An arginine on one of the target's helices lies between two distant parts of the starting binder, touching both its second helix and its last residue. The target is a beta-lactamase hydrolase-like protein phosphatase-like domain-containing protein, and the binder is an 88-residue minibinder.

Target sequence: MSNVVQLDDSYFVAPQLVEADLVSLKSQGFERIINNRPEAESADQPAGESIRAAAEVLGMEYVSNAIDLSKLSQEQVDFQRTALLENKKTLAFCRTGTRSSVLWVLLENGKGGESSDLIAYVSGKGFDLSRCAVAMAPLLKV

Starting binder: SNPAEERRLRRIYSKYSLEELRRKLRKLAEEIKRYREEYVRSGNDERVAELYHKDAMKFRVIADLLMESGVKKSKDLARELKEELFYF

Co-folded model of the target and the binder:
């Protein structure tokens, strides 16, 4: 099982899931899986469809919002916000959890959170966003 | 994003050989890594961010051309560098 890291009451992040992880996630009370990883990033990457099928068989909602940091856009941030409107215990994953954490920072910043504080917070949780800072910059709200 | 600029760059880069495109892609990868570090070190200098975003757009265009080529070493390089730079 990959390491699951809690960012807030309902939002958790993790590295790439495998199908077998979903039973454990269901037993932990998760209600939604968000896949933030584009398909076919690596040769050994599980297909998103296998994760979707396992999640839905177990009664968890599945959402795909693929994030490529070379073209991170407001549309993707807005889609993540919309996916989270119904309050459900949520696990968002990508390759390492970093891109799912970037989205969380952008969402909290849009609610009025100070970006430097939010970035420091996720750094303390193990997600160094320094390599993402320049991609995030045009999406940060004042 | 700037679709018109991406189309213009695509027209320009499609005239280069695959070997030249691979060389340019490697150079862009190093520049992107350097601009990421400079951006943080400079306290979020917007000129550095502009240089980064211009390089990222060029990178995407060239990587797409290499993927579309069907040539194994060109596709492998594009996939490898995308994974290193943008897929973490």
């Amino acid at each position: 099982m990959s390491n699951v890291v809690q960012l807030d009451d309902s939002y958790f992040v993790a590295p790439q899931l495998v199908e077998a992880d979903l039973v454990s996630l269901k037993s932990q009370g998760f209600e939604r899986i968000i896949n933030n990883r584009p398909e076919a990033e690596s040769a050994d990457q599980p297909a998103g469809e296998s994760i979707r099928a396992a999640a839905e068989v177990l009664g968890m909602e599945y959402v795909s919002n693929a994030i490529d940091l070379s073209k991170l856009s407001q549309e993707q941030v807005d889609f993540q916000r919309t996916a989270l409107l119904e309050n459900k215990k949520t696990l968002a994953f990508c390759r390492t959890g970093t891109r799912s954490s970037v989205l969380w920072v952008l969402l909290e910043n849009g609610k009025g959170g100070e970006s430097s504080d939010l970035i420091a917070y996720v750094s303390g949780k193990g997600f160094d966003l320094s390599r993402c800072a320049v991609a995030m910059a045009p999406l940060l709200k004042v | 994003s700037n679709p018109a600029e991406e189309r213009r760059l695509r027209r320009i880069y499609s005239k280069y050989s695959l070997e030249e495109l691979r060389r340019k892609l490697r150079k862009l990868a190093e520049e992107i890594k350097r601009y990421r570090e400079e951006y943080v070190r400079s306290g979020n200098d917007e000129r550095v961010a502009e240089l980064y975003h211009k390089d990222a757009m060029k990178f995407r265009v060239i990587a797409d051309l290499l993927m579309e080529s069907g040539v194994k070493k060109s596709k492998d390089l594009a996939r490898e560098l995308k994974e290193e730079l943008f897929y973490f």

All structures and binding effects here come from computation, not experiment. Each step makes one or two replacements in the binder and is compared with the baseline, the best design so far.

## Step 1: F88→Q

What does F88→Q do at the binder's tail? Predicted binding is weaker. F88 rests against target L69, T98, R131 and C132. Glutamine keeps the backbone hydrogen bond to target R99 but packs only against T98, suggesting that a polar amide suits this largely nonpolar patch poorly.

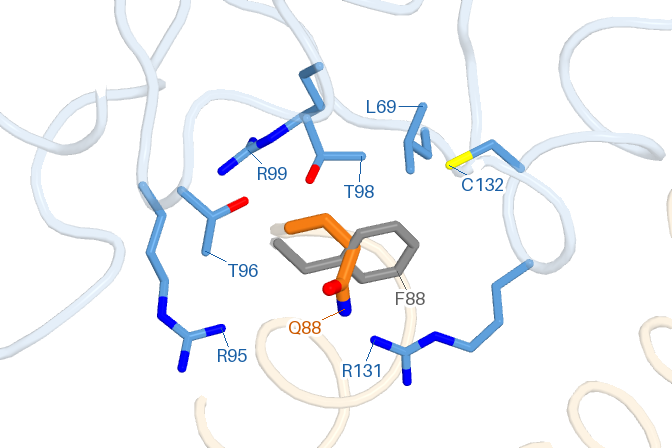
F88→Q near target L69, T98 and R131, with the old side chain gray, the new one orange and target residues blue. These views use one predicted model apiece and draw its polar contacts as dashes; the text goes by what most predictions agree on, which may be fewer bonds.

## Step 2: R36→S

How does R36→S, in helix 2, compare? Predicted binding is about the same, and the baseline stays. Serine gives up packing against target R131 but still hydrogen-bonds to its backbone. Either the long side chain matters little or new hydrogen bonds elsewhere compensate.

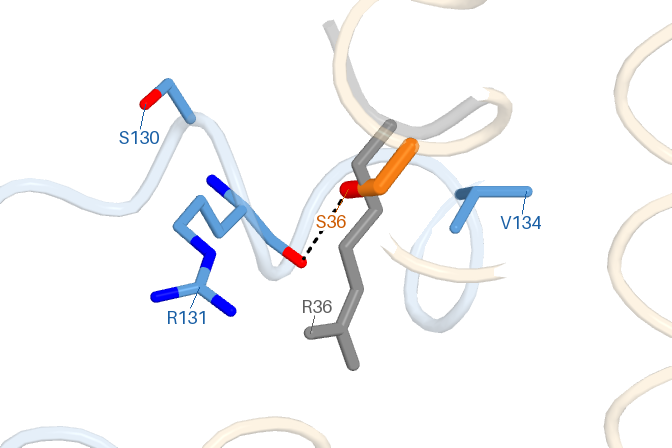
R36→S beside target S130, R131 and V134.

## Step 3: Y87→N

What follows from Y87→N in the tail loop? Predicted binding is stronger, and N87 joins the baseline. Tyrosine lies against target E41, D68 and R99. Asparagine keeps the E41 contact and adds a backbone hydrogen bond to target R95, perhaps because a smaller residue lets the tail settle differently.

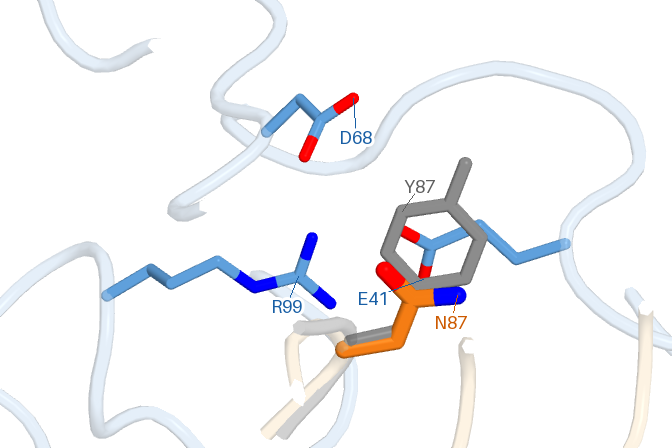
Y87→N with target E41, D68 and R99.

## Step 4: R36→Y and F88→I

What if R36→Y in helix 2 accompanies F88→I in the tail? The pair weakens predicted binding. Y36 adds a hydrogen bond and packing at target S130. I88 loses target C132, and its backbone hydrogen bond moves from target R99 to T96. Branched isoleucine may seat the tail less well, but neither replacement is tested alone.

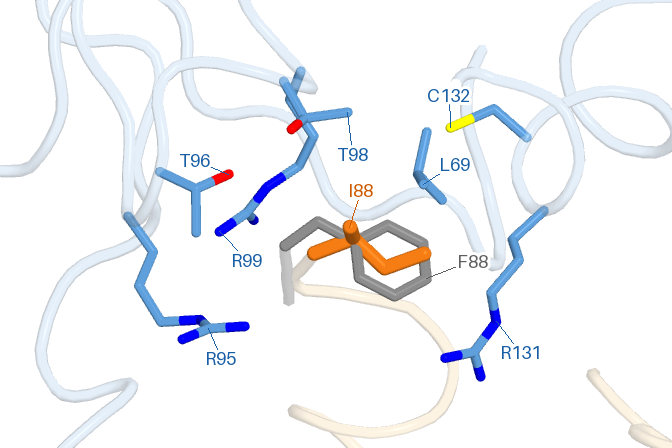
F88→I among target L69, T96, R99 and C132.

## Step 5: Y52→P

How does helix 3 take Y52→P? Predicted binding is far weaker. Tyrosine leans on target V134, whereas proline makes no lasting contact. Lacking a backbone amide hydrogen, proline may also disturb the helix.

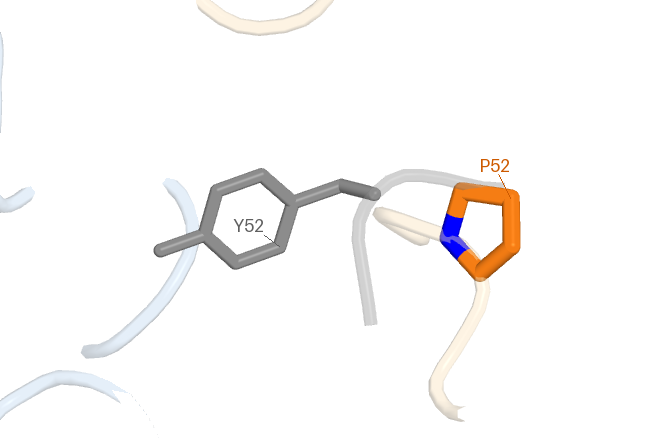
Y52→P, with the old binder superimposed on the new pose.

## Step 6: Y52→R

And Y52→R at the same position? This too gives far weaker predicted binding. The complex cannot be placed reliably, so arginine's contacts are unknown. A flexible, charged chain is plausibly a poor substitute for a ring against nonpolar target V134.

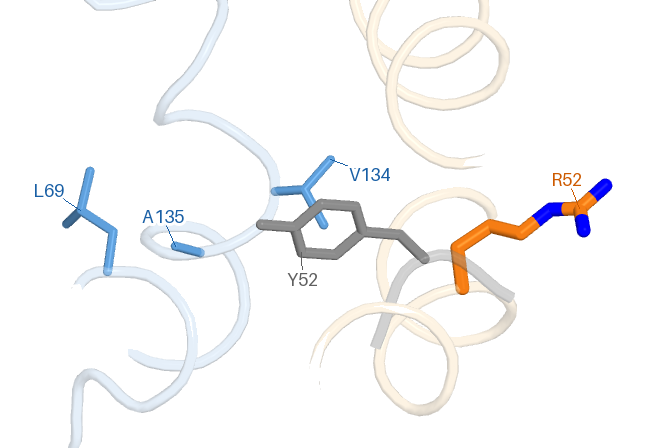
Y52→R near target L69, V134 and A135.

## Step 7: F86→L

What happens with F86→L in helix 4? Predicted binding becomes much weaker. Both residues touch target L69 and S70, so the contacts do not explain the drop. The ring's broad, flat face may provide a fit that leucine cannot.

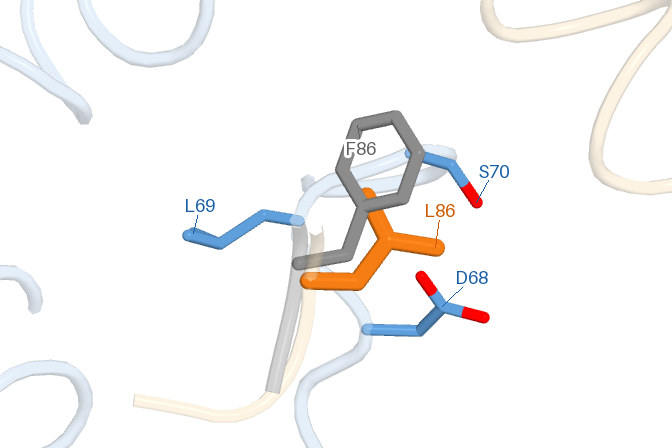
F86→L beside target D68, L69 and S70.

## Step 8: Y39→W

Does Y39→W in helix 2 change anything? It strengthens predicted binding and is carried forward. Tyrosine covers target A133 and V134, and the larger indole also reaches A137. The added nonpolar contact seems to outweigh the loss of binder H53's hydrogen bond to the target V134 backbone.

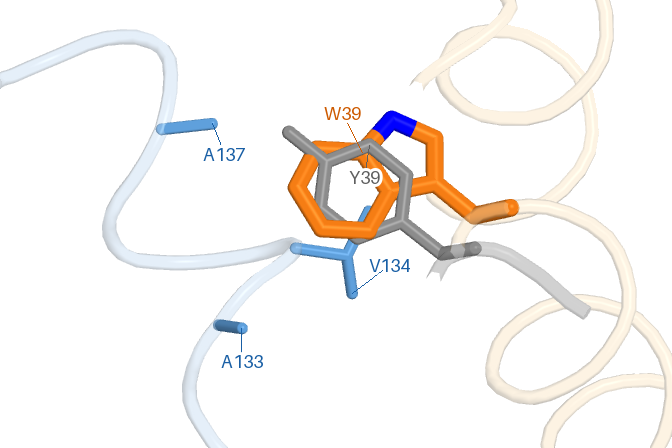
Y39→W with target A133, V134 and A137.

## Step 9: F88→R

How does the tail respond to F88→R? Predicted binding is far weaker, and no dependable pose emerges. The likely difficulty is putting a charge where phenylalanine nestles against target L69 and C132, close to the positive R99 and R131.

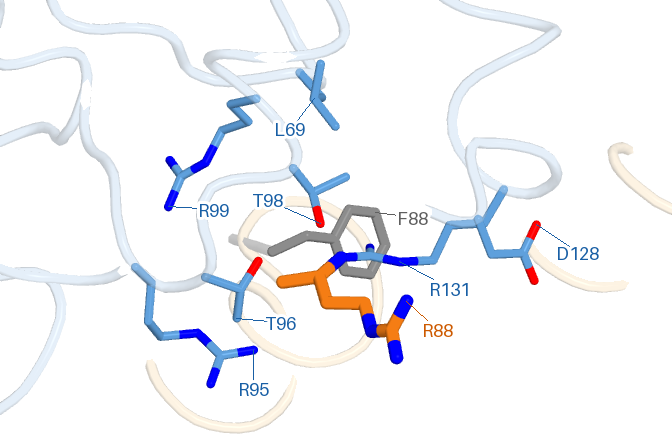
F88→R near target L69, R95, R99 and R131.

## Step 10: F86→V

What comes of F86→V in helix 4? The result is much weaker predicted binding, with the binder's placement uncertain. Valine probably covers target L69 and S70 less well than phenylalanine. As with leucine, being nonpolar appears insufficient.

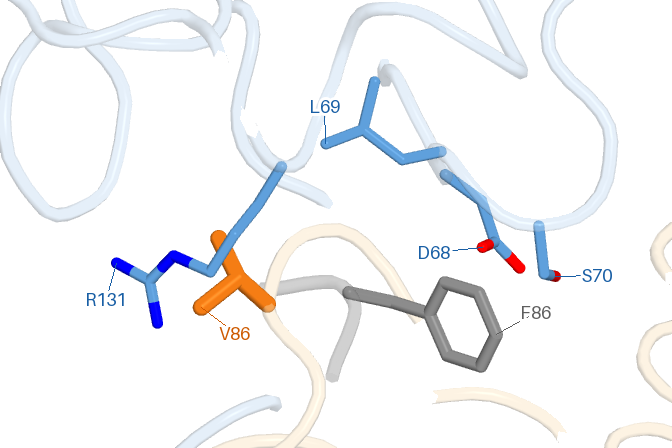
F86→V overlaid on the earlier design's pose, near target L69 and S70.

## Step 11: F88→P

Where does F88→P leave the design? Predicted binding is essentially unchanged, so the baseline keeps F88. Proline loses target R131 and C132 but packs against L69, T98 and R99, and retains the backbone hydrogen bond to R99. Binder E84, F86 and N87 gain hydrogen bonds to the target, which may offset the smaller ring.

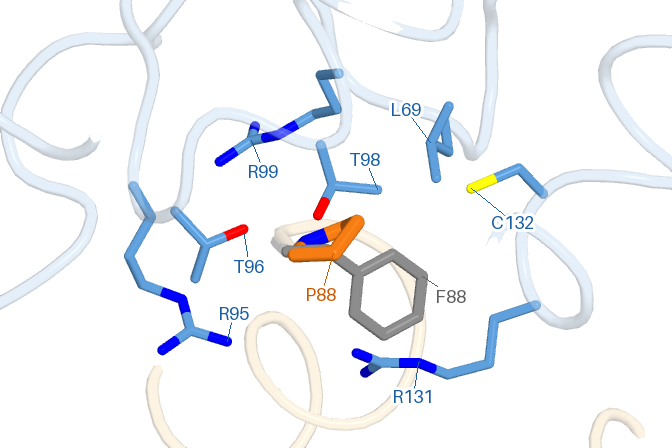
F88→P among target L69, T98, R99 and R131.

## Step 12: W39→V

What is the effect of W39→V in helix 2? Binding is predicted to be far weaker. Valine touches only target V134, giving up A133 and A137. These small alanines apparently need a large partner to reach them.

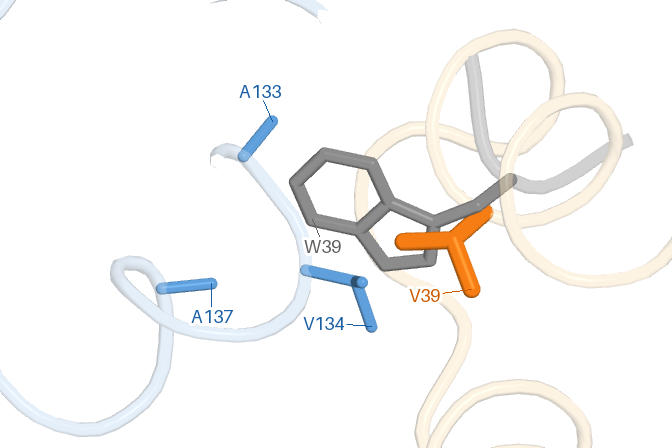
W39→V beside target A133, V134 and A137.

## Step 13: R36→K and F86→L

How do R36→K in helix 2 and F86→L in helix 4 fare together? Predicted binding is much weaker, and the pose is too uncertain to assign contacts. F86→L causes a large loss by itself in step 7, making it the likelier cause. Lysine preserves the charge at position 36, but its own effect is unknown.

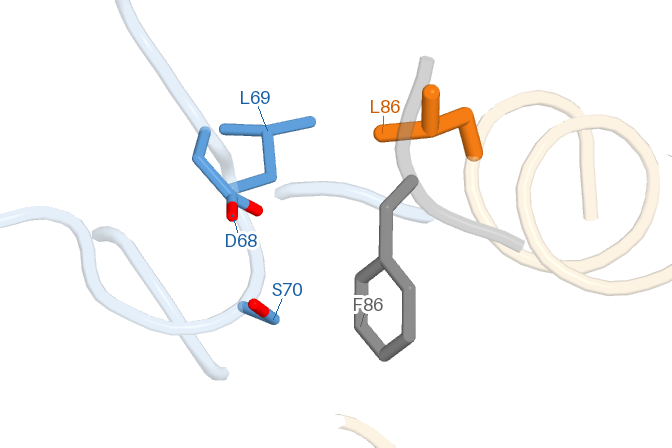
F86→L overlaid on the earlier design's pose, with target D68, L69 and S70.

## Step 14: R36→Q and H53→F

What about R36→Q in helix 2 with H53→F in helix 3? Predicted binding is stronger, and both enter the baseline. Q36 keeps arginine's contacts with target R131 and adds a hydrogen bond to its side chain. It also removes a positive charge there, although binder K33 now comes close. H53 only grazes target V134, A135 and P138, while F53 packs against the last two. Either replacement could account for the gain.

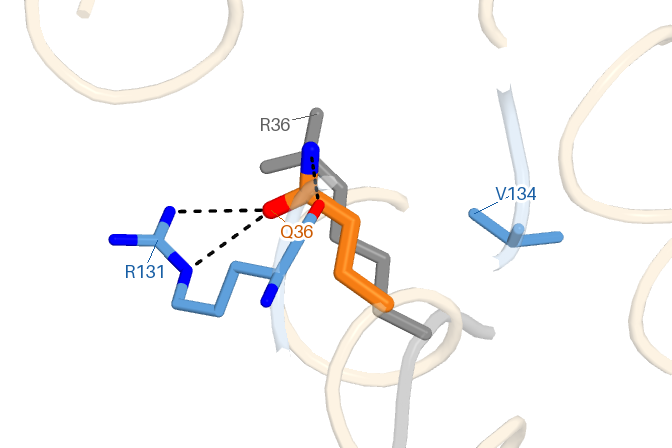
R36→Q beside target R131 and V134.

## Step 15: Y52→N

What does Y52→N do in helix 3? It leaves predicted binding far weaker. Y52 now covers target V134 and A135, while asparagine reaches only V134. Binder F53 also loses its contacts with target A135 and P138, suggesting that the tyrosine helps position its neighbor.

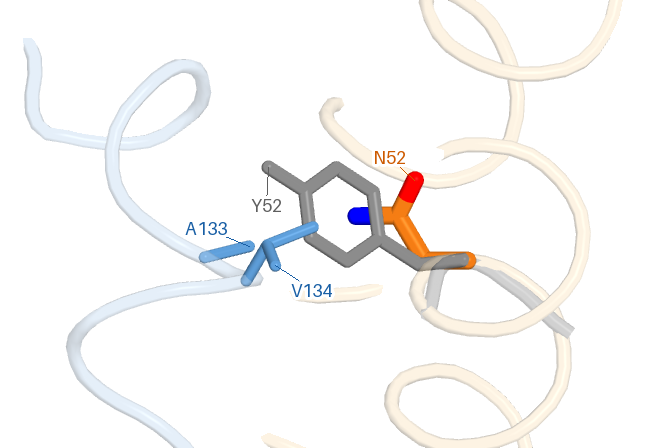
Y52→N near target A133 and V134, with the old binder superimposed on the new pose.

## Step 16: W39→T and L85→Q

How does W39→T in helix 2 combine with L85→Q in helix 4? Much weaker binding is predicted. Threonine retains target A133 and V134 but loses A137. L85 only brushes target R131, and Q85 makes no persistent contact. Step 12 points to the missing tryptophan, though a contribution from Q85 cannot be excluded.

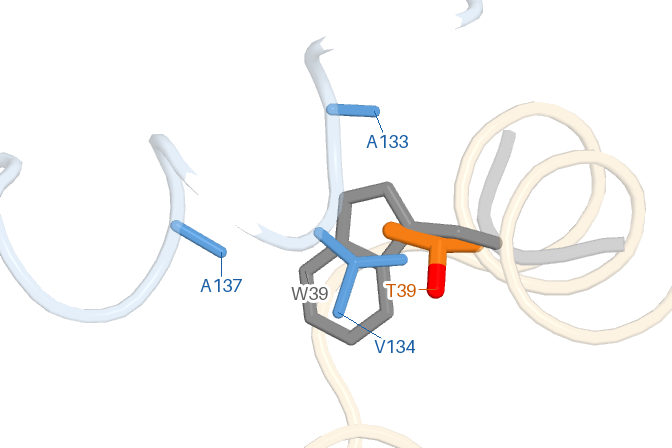
W39→T with target A133, V134 and A137.

## What the predictions favor

The best design is the one from step 14. It carries R36→Q, Y39→W, H53→F and Y87→N, and its predicted binding is far stronger than the start's, with a confidently modelled interface.

Final binder: SNPAEERRLRRIYSKYSLEELRRKLRKLAEEIKRYQEEWVRSGNDERVAELYFKDAMKFRVIADLLMESGVKKSKDLARELKEELFNF

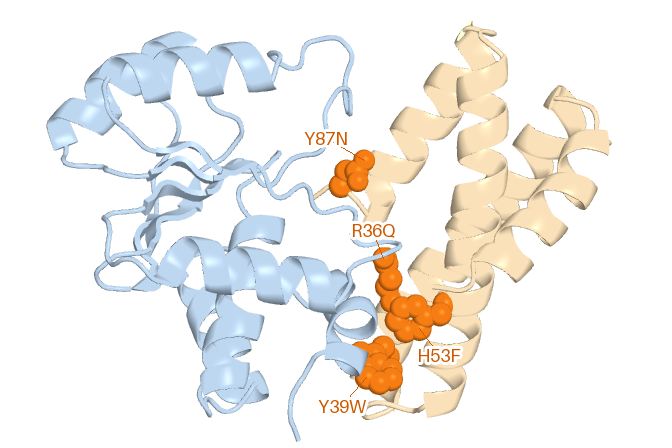
The final complex, with the target pale blue, the binder pale orange and side chains that differ from the start as orange spheres.

The predictions favor large aromatic side chains against the target's small nonpolar helix residues: binder W39 over A133, V134 and A137, and binder Y52 over V134 and A135. Binder F53 extends that cover to target P138, though it is tested only alongside Q36. Binder position 86 favors phenylalanine against target L69 and S70.

In the binder's tail, a small polar N87 and either phenylalanine or proline at 88 do best, with backbone hydrogen bonds to the target's arginines. Binder position 36 appears more tolerant, accepting serine, arginine or glutamine as a partner for the target R131 backbone.

The replacements to avoid in the binder are small residues at 39, proline, arginine or asparagine at 52, leucine or valine at 86, and glutamine, arginine or possibly isoleucine at 88.